# Sequence changes in a nanobody designed against an HPt domain-containing protein

The target is an HPt domain-containing protein from Planctomycetaceae: MLNALENTPVRSAYCDDEDFQELIEMFVDGIEEKKQILSQTVCSEQIDQLQTLAHQLKGAGAGYGFHELSQLSAQLEEACKSEDRIEIAQQKELLLHHLSRVVV

The starting nanobody, numbered sequentially along its chain, is: EVQLVESGGGLVQPGGSLRLSCAASGFTSSIKLLGWFRQAPGQEREFVALIRAKDGSTDYEDSAKGRFTISRDNAKNTVYLQMNSLKPEDTGVYFCAAVARSSSTGKRGIYWGQGTQVTVSS

Predicted structure:
């Protein structure tokens, strides 16, 4: 059980940029579905699906100002490319926890 | 209301180039930023590039850096996406988007074009 001690909300680096608010909201509104897909994906049977989702979150995280999300997503993507099941499980849990903290 | 019309999509071989255009009309003085998103079949719309009206600053998703360039022609109210070194994974419908205000309600929103198809296939 890797519940993080950190539970503070994670906000976009652009959270004070009024021009960016609708884009941030669009991204955050889509996070719950991505969390559900990620949590339901069986690591040993669906590595391609995990890799695709991680790749999407890596790019979107950077673009919407969620840089730690992008870094965690990159780590999961690399674990998927290496087919390292222990690392995939660890990085998946870290990413899920981070996603639960993301706010507008 | 802001209206956006994309053009410039097509079929191109890997390694090729395309230039997408997005002509903005209507309440264009309210536009705060313009951008490009793409949607592959069965996937969600993915951020590609944006340019800010205030200062012309840009941001790109990671795989676009070094290959794609967003630019704006203020005189024509048009934004462009120059796409070089295209790869099959760039295939999708490319949508122009604007963050702007409704002329009738004053509320901020995201306005989308209808999209232009880009297919990268050998």
């Amino acid at each position: 059980m890797l519940n993080a001690l950190e539970n503070t909300p994670v906000r976009s680096a652009y959270c004070d940029d009024e021009d960016f608010q609708e884009l941030i909201e669009m991204f955050v509104d889509g996070i719950e579905e991505k969390k559900q897909i990620l949590s339901q994906t069986v690591c040993s049977e669906q590595i391609d699906q995990l890799q695709t989702l991680a790749h999407q979150l890596k790019g979107a995280g950077a673009g919407y100002g969620f840089h730690e999300l992008s870094q965690l997503s990159a780590q999961l993507e690399e674990a998927c490319k290496s087919e390292d099941r222990i690392e995939i499980a660890q990085q998946k849990e870290l990413l899920l926890h981070h996603l639960s903290r993301v706010v507008v | 209301e802001v209206q956006l019309v994309e053009s410039g999509g097509g079929l191109v071989q890997p390694g090729g180039s395309l230039r997408l255009s997005c002509a903005a009309s209507g309440f264009t003085s309210s536009i705060k930023l313009l951008g490009w998103f793409r949607q592959a079949p069965g996937q969600e719309r993915e951020f590609v590039a944006l340019i800010r009206a205030k200062d012309g600053s840009t941001d790109y998703e990671d795989s676009a850096k070094g290959r794609f360039t967003i630019s704006r022609d203020n005189a024509k109210n048009t934004v462009y996406l120059q796409m070089n070194s295209l790869k099959p994974e760039d295939t999708g419908v490319y949508f122009c988007a604007a963050v702007a205000r409704s002329s009738s309600t004053g509320k901020r929103g995201i306005y989308w074009g209808q999209g232009t198809q880009v297919t990268v296939s050998s």

All structures are predicted, and the binding outcomes are computed from them rather than measured.

## 1. K32Y, A53G, S102D and K107E

The K32Y/A53G/S102D/K107E variant is predicted to bind about as well as the starting design, which remains the parent. In CDR1, Tyr32 rests against target Asp19 as Lys32 did, suggesting that this contact does not require a positive charge. The other changed positions make no stable target contact before or after, while binder Arg108 loses its packing against target Glu18.

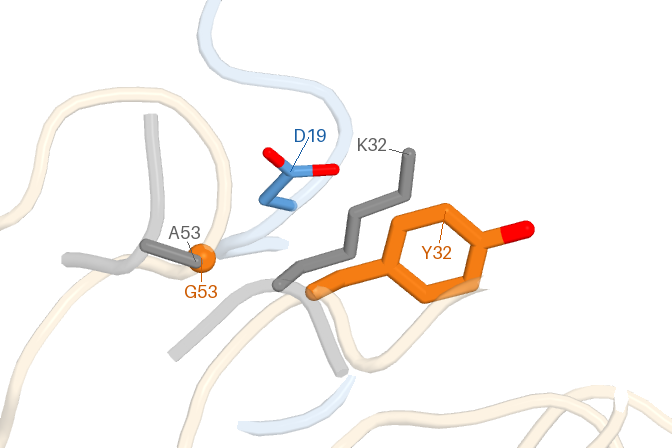
Binder changes K32Y and A53G with target Asp19, showing old side chains in gray, new ones in orange and the target in blue. The close-ups each come from a single predicted structure, whose polar contacts are dashed; the description keeps to bonds found in a majority of the models.

## 2. V99H, R108N and I110E

Predicted affinity for the V99H/R108N/I110E variant drops sharply. In the parent's CDR3, Val99 touches target Leu23, Ile110 lies across target Glu22, Leu23 and Met26, and Arg108 forms a salt bridge with target Glu22 and hydrogen bonds to the target backbone at Glu18 and Asp19. The variant cannot be placed reliably. It plausibly suffers from losing both nonpolar packing and a favorable charge pairing.

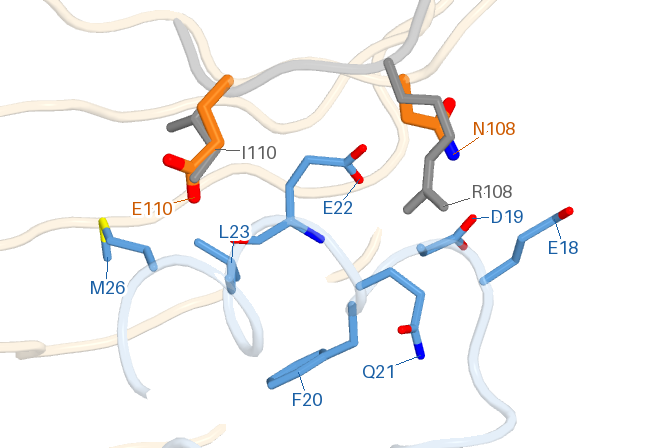
R108N and I110E laid onto the parent's pose, with target Glu18 through Leu23 and Met26.

## 3. L33R, R52V and R108H

In our computational screen, L33R, R52V and R108H together are predicted to weaken binding greatly. Parent Leu33 sits against target Asp19, Phe20 and Leu23, whereas parent Arg52 only grazes the target. No dependable binding orientation emerges. Arginine may fit poorly on the nonpolar patch, and a shorter, mostly neutral histidine is unlikely to keep the salt bridge to target Glu22.

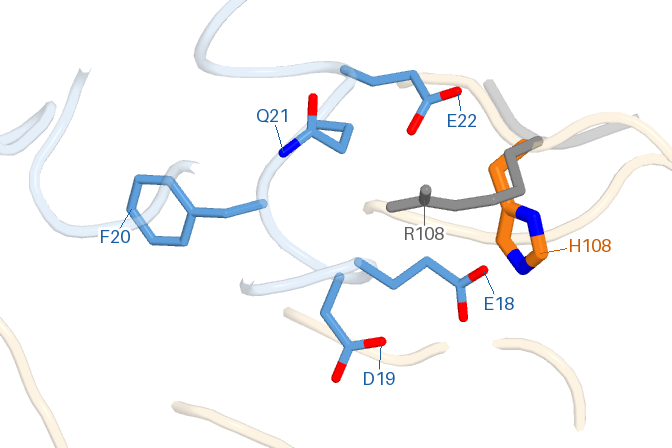
R108H laid onto the parent's pose, with target Glu18 through Glu22.

## 4. S104T

For S104T, the prediction is that binding stays flat. Neither serine nor the slightly larger threonine makes a lasting target contact from this CDR3 position, which probably explains the tolerance. The parent is kept.

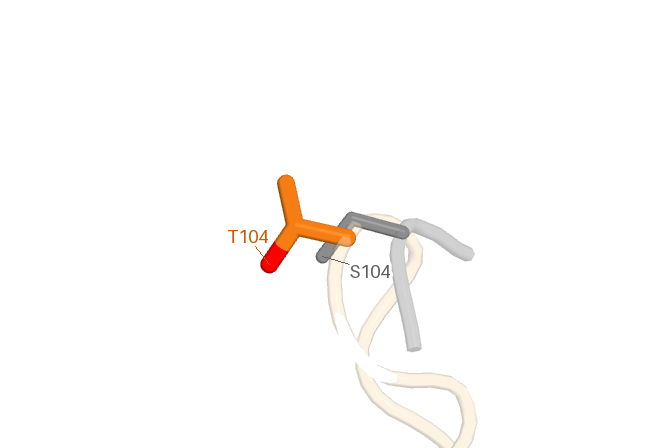
Binder change S104T, with no target residue close enough to draw.

## 5. R101D

The R101D variant is expected to bind about as well as the parent and is not adopted. Binder position 101 has no stable target contact with either charge. The salt bridge between binder Arg108 and target Glu22 disappears, however, suggesting that this pairing alone is not essential.

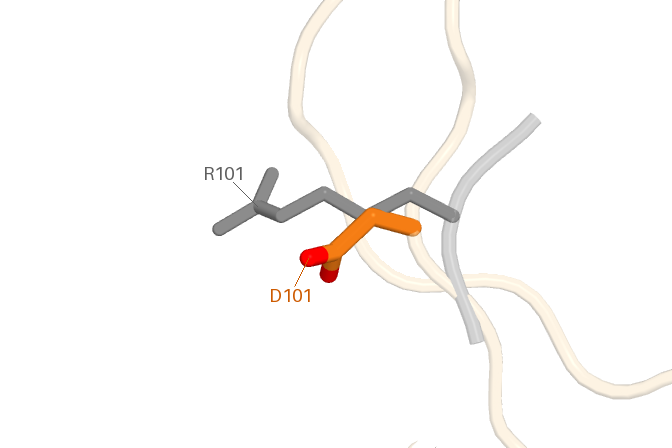
Binder change R101D, with no target residue within drawing range.

## 6. L33H, R52I and V99N

Predicted affinity for the L33H/R52I/V99N variant falls steeply. Parent Leu33 and Val99 both meet target Leu23, and both become polar, while the lightly touching Arg52 loses its charge. The modelled complex is too uncertain to show new contacts, but poorer coverage of target Phe20 and Leu23 is a reasonable explanation.

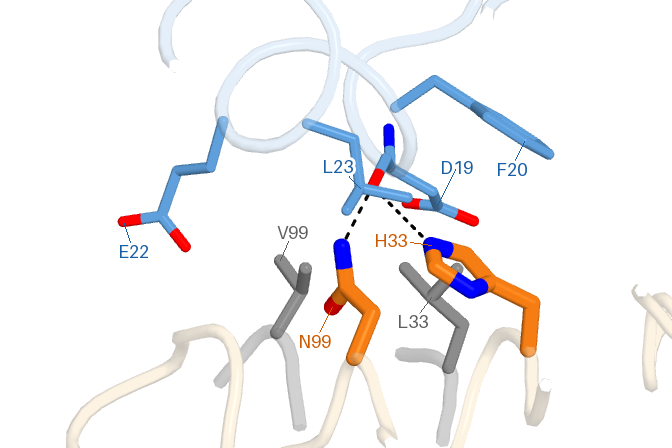
L33H and V99N with target Asp19, Phe20, Glu22 and Leu23.

## 7. A53V, G56D, S57I and S104T

The combination of A53V, G56D, S57I and S104T is predicted to strengthen binding, and this variant becomes the parent. None of these positions holds a target contact before or after. Instead, binder Arg52 now leans on target Asp19, and binder Lys54 forms a salt bridge with that same acid. The CDR2 changes may reposition these neighbors, since S104T alone is neutral, but their separate contributions are unknown.

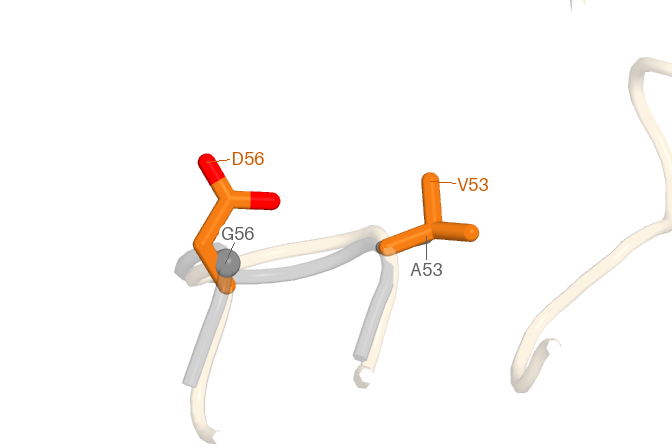
Binder changes A53V and G56D, with no target residue near enough to show.

## 8. K32H, D59W and R108K

For K32H, D59W and R108K together, the computed call is that binding is up, and all are carried forward. Binder His32 adds a hydrogen bond to target Asp19. Binder Trp59 hydrogen bonds to target Tyr14, as aspartate did, and adds packing against Tyr14 and Phe20. Binder Lys108 keeps the bond to the target Glu18 backbone and the salt bridge to Glu22, but gives up arginine's other contacts with Glu18.

Elsewhere, binder Arg52 replaces Lys54 as the salt-bridge partner of target Asp19, and target Leu23 meets binder Phe37 and Leu50 instead of Leu33. The gain cannot be assigned to any one change.

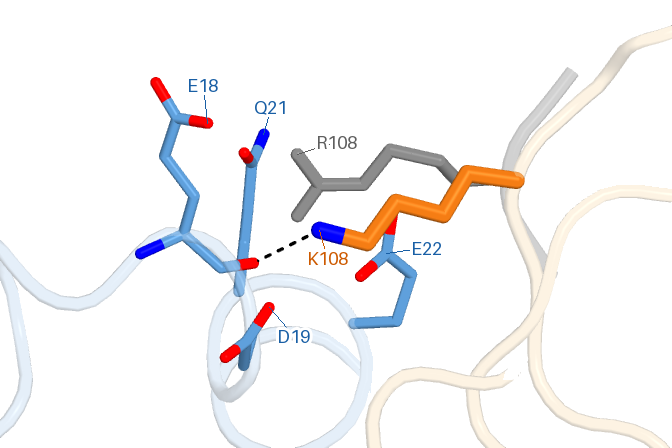
R108K with target Glu18, Asp19, Gln21 and Glu22.

## 9. R52G, G109P and I110L

The R52G/G109P/I110L variant is predicted to bind worse than the parent and takes a different pose. Glycine removes the salt bridges from binder Arg52 to target Asp17 and Asp19, and binder position 109 no longer brushes target Glu22. Binder Leu110 leaves the patch that isoleucine covered and only skims target Ile86. Lost charge pairing and proline's restriction of the CDR3 backbone could both contribute.

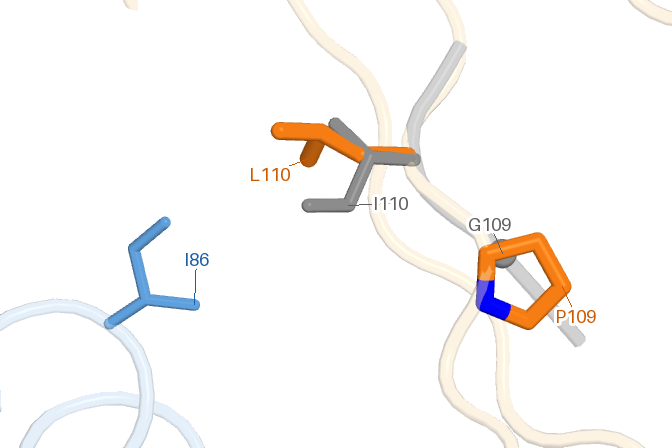
I110L and G109P with target Ile86, the parent laid onto the new pose.

## 10. L33K

Predicted affinity for the L33K variant goes down by a wide margin. Parent Leu33 contacts target Asp19 and Phe20, and with lysine the binder has no well-defined placement. Although a positive charge might seem suited to the nearby acid, this isolated change suggests that nonpolar contact with target Phe20 matters more.

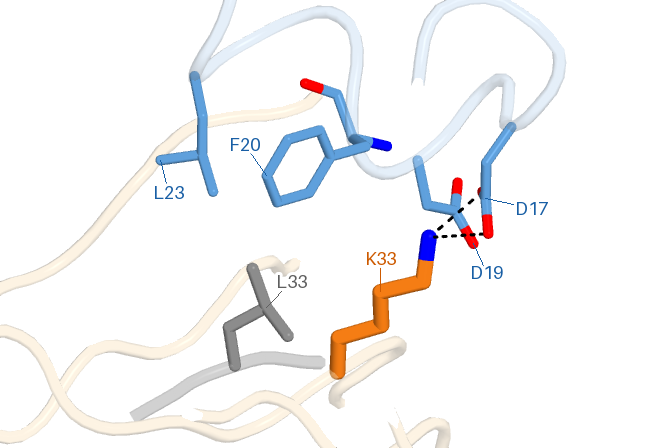
L33K with target Asp17, Asp19, Phe20 and Leu23.

## 11. L50D, R52S and W59V

In the screen, L50D, R52S and W59V are predicted to weaken binding severely. Parent Leu50 covers target Phe20 and Leu23, parent Arg52 pairs with target Asp17 and Asp19, and parent Trp59 hydrogen bonds to target Tyr14. The variant yields no trustworthy complex. Likely costs include placing a carboxylate on a nonpolar surface and removing the polar contacts around it.

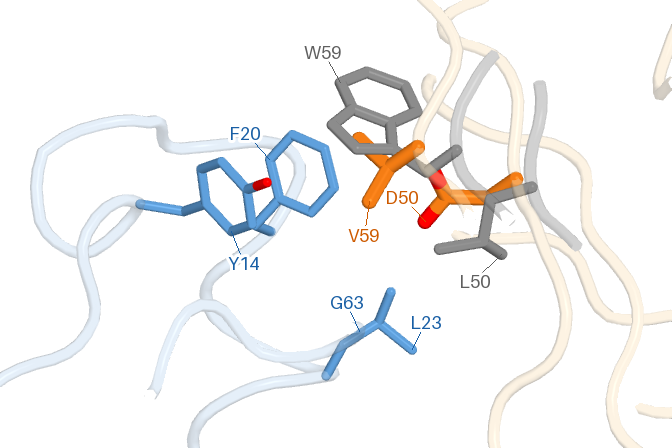
W59V and L50D with target Tyr14, Phe20, Leu23 and Gly63.

## 12. V99Y, K108R and I110H

For V99Y, K108R and I110H, the prediction is that binding is far down. The new contacts cannot be read with confidence. Arginine is accommodated at binder position 108 in earlier parents, so suspicion falls on the other changes, which put rings where aliphatic side chains fitted against target Leu23 and its neighbors.

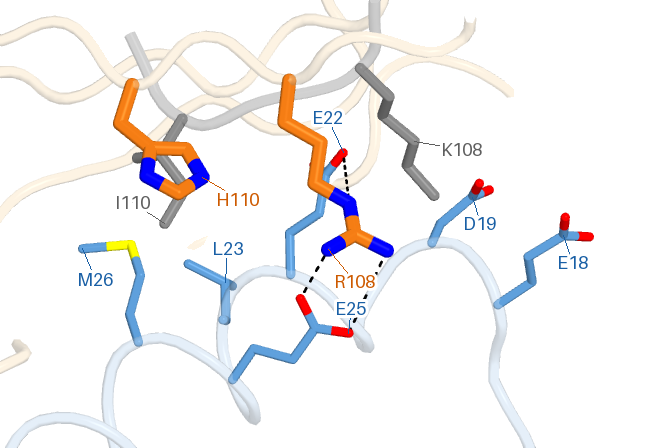
K108R and I110H with target Glu18, Asp19, Glu22, Leu23, Glu25 and Met26.

## 13. L50I, V99R and I110N

The L50I/V99R/I110N variant is expected to bind far worse than the parent. All three original side chains contact target Leu23, and the variant finds no convincing orientation. Charged arginine and polar asparagine probably suit this hydrophobic surface poorly, while the effect of the milder L50I cannot be separated.

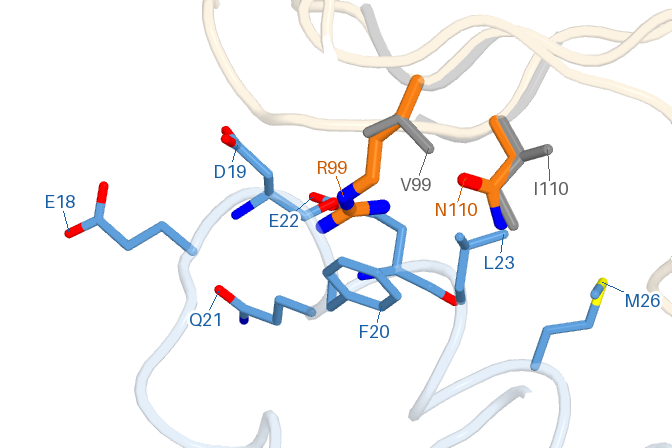
V99R and I110N laid onto the parent's pose, with target Glu18 through Leu23 and Met26.

## 14. W59D

Predicted affinity for the W59D variant rises substantially, making it the new parent. The restored binder Asp59 gives up tryptophan's packing against target Tyr14 and Phe20 but keeps the hydrogen bond to Tyr14. It also touches target Ala62 and hydrogen bonds to the backbone of Gly63. Among other shifts, binder Leu33 regains target Leu23 and binder Phe47 reaches target Ala62.

A small hydrogen-bond acceptor appears to fit this target loop better than a bulky ring. The result also suggests that variant 8 improves despite D59W, through K32H, R108K or both.

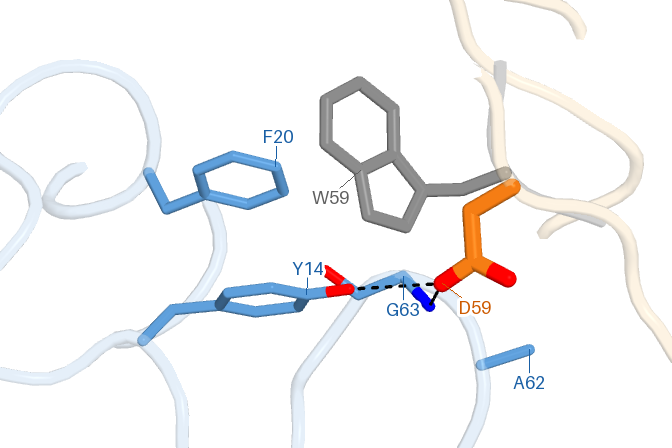
W59D with target Tyr14, Phe20, Ala62 and Gly63.

## 15. L50F, R52N, K108H and G109K

Together, L50F, R52N, K108H and G109K are predicted to weaken binding greatly. The changes remove the binder charges that pair with target Asp17, Asp19 and Glu22, and add bulk beside target Phe20 and Glu22. With no reliable model of the complex, lost salt bridges and crowding both remain possible causes.

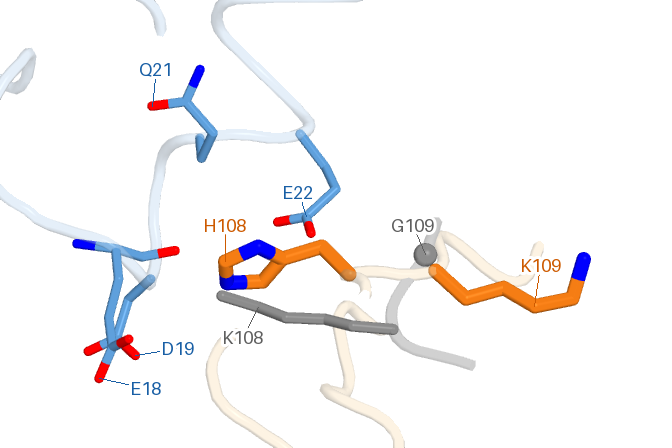
K108H and G109K laid onto the parent's pose, with target Glu18, Asp19, Gln21 and Glu22.

## 16. H32L, R52Y, D59N and I110V

For H32L, R52Y, D59N and I110V, the computed call is that binding is sharply down. The variant's placement is uncertain, so the causes are inferred. Leucine cannot reproduce histidine's side-chain hydrogen bonding near target Asp19, and tyrosine cannot form salt bridges with target Asp17 and Asp19. The subtler D59N and I110V may also disturb contacts at target Gly63 and Met26, respectively.

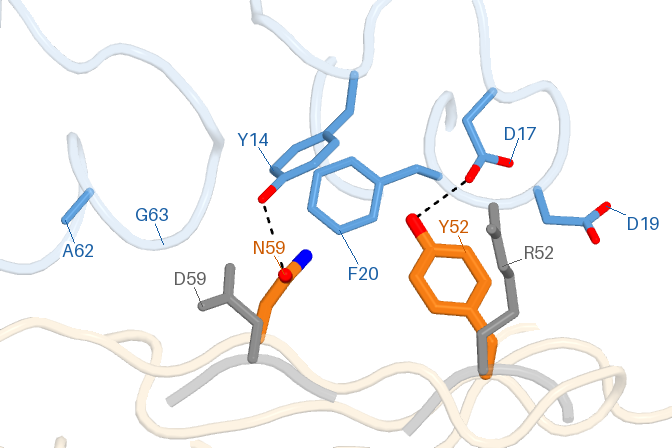
R52Y and D59N with target Tyr14, Asp17, Asp19, Phe20, Ala62 and Gly63.

## Final design and target preferences

The best design overall is variant 14: EVQLVESGGGLVQPGGSLRLSCAASGFTSSIHLLGWFRQAPGQEREFVALIRVKDDITDYEDSAKGRFTISRDNAKNTVYLQMNSLKPEDTGVYFCAAVARSSTTGKKGIYWGQGTQVTVSS

It carries K32H, A53V, G56D, S57I, S104T and R108K. Its interface is confidently modelled, and it is predicted to bind far better than the starting design.

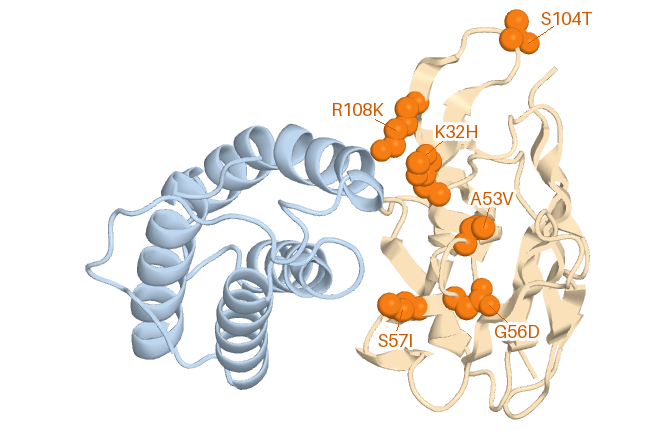
The final complex, with the target in pale blue, the binder in pale orange and side chains that differ from the start as orange spheres.

The predictions favor a binder that covers target Phe20, Leu23 and Met26 with nonpolar side chains. Binder Leu33, Leu50, Val99 and Ile110 supply aliphatic contacts, while framework Phe37 and Trp112 meet target Met26 and framework Phe47 rests on target Ala62 and Gly63.

Around this core, they favor positive charges and hydrogen-bond donors facing the target's acids: binder Arg52 toward Asp17 and Asp19, binder His32 and Lys54 toward Asp19, and lysine or arginine at binder position 108 toward Glu22 and the Glu18 backbone. Binder acids have a place too, with Glu44 pairing with target Lys34 and Asp59 bonding to target Tyr14 and Gly63.

The clearest choices to avoid, each tested alone, are lysine at binder position 33 and tryptophan at 59. Combined changes also argue, less directly, against polar or bulky replacements in the aliphatic core and against removing binder Arg52. Positions without direct contacts appear more tolerant, and those in CDR2 may offer a way to improve predicted binding while leaving the core intact.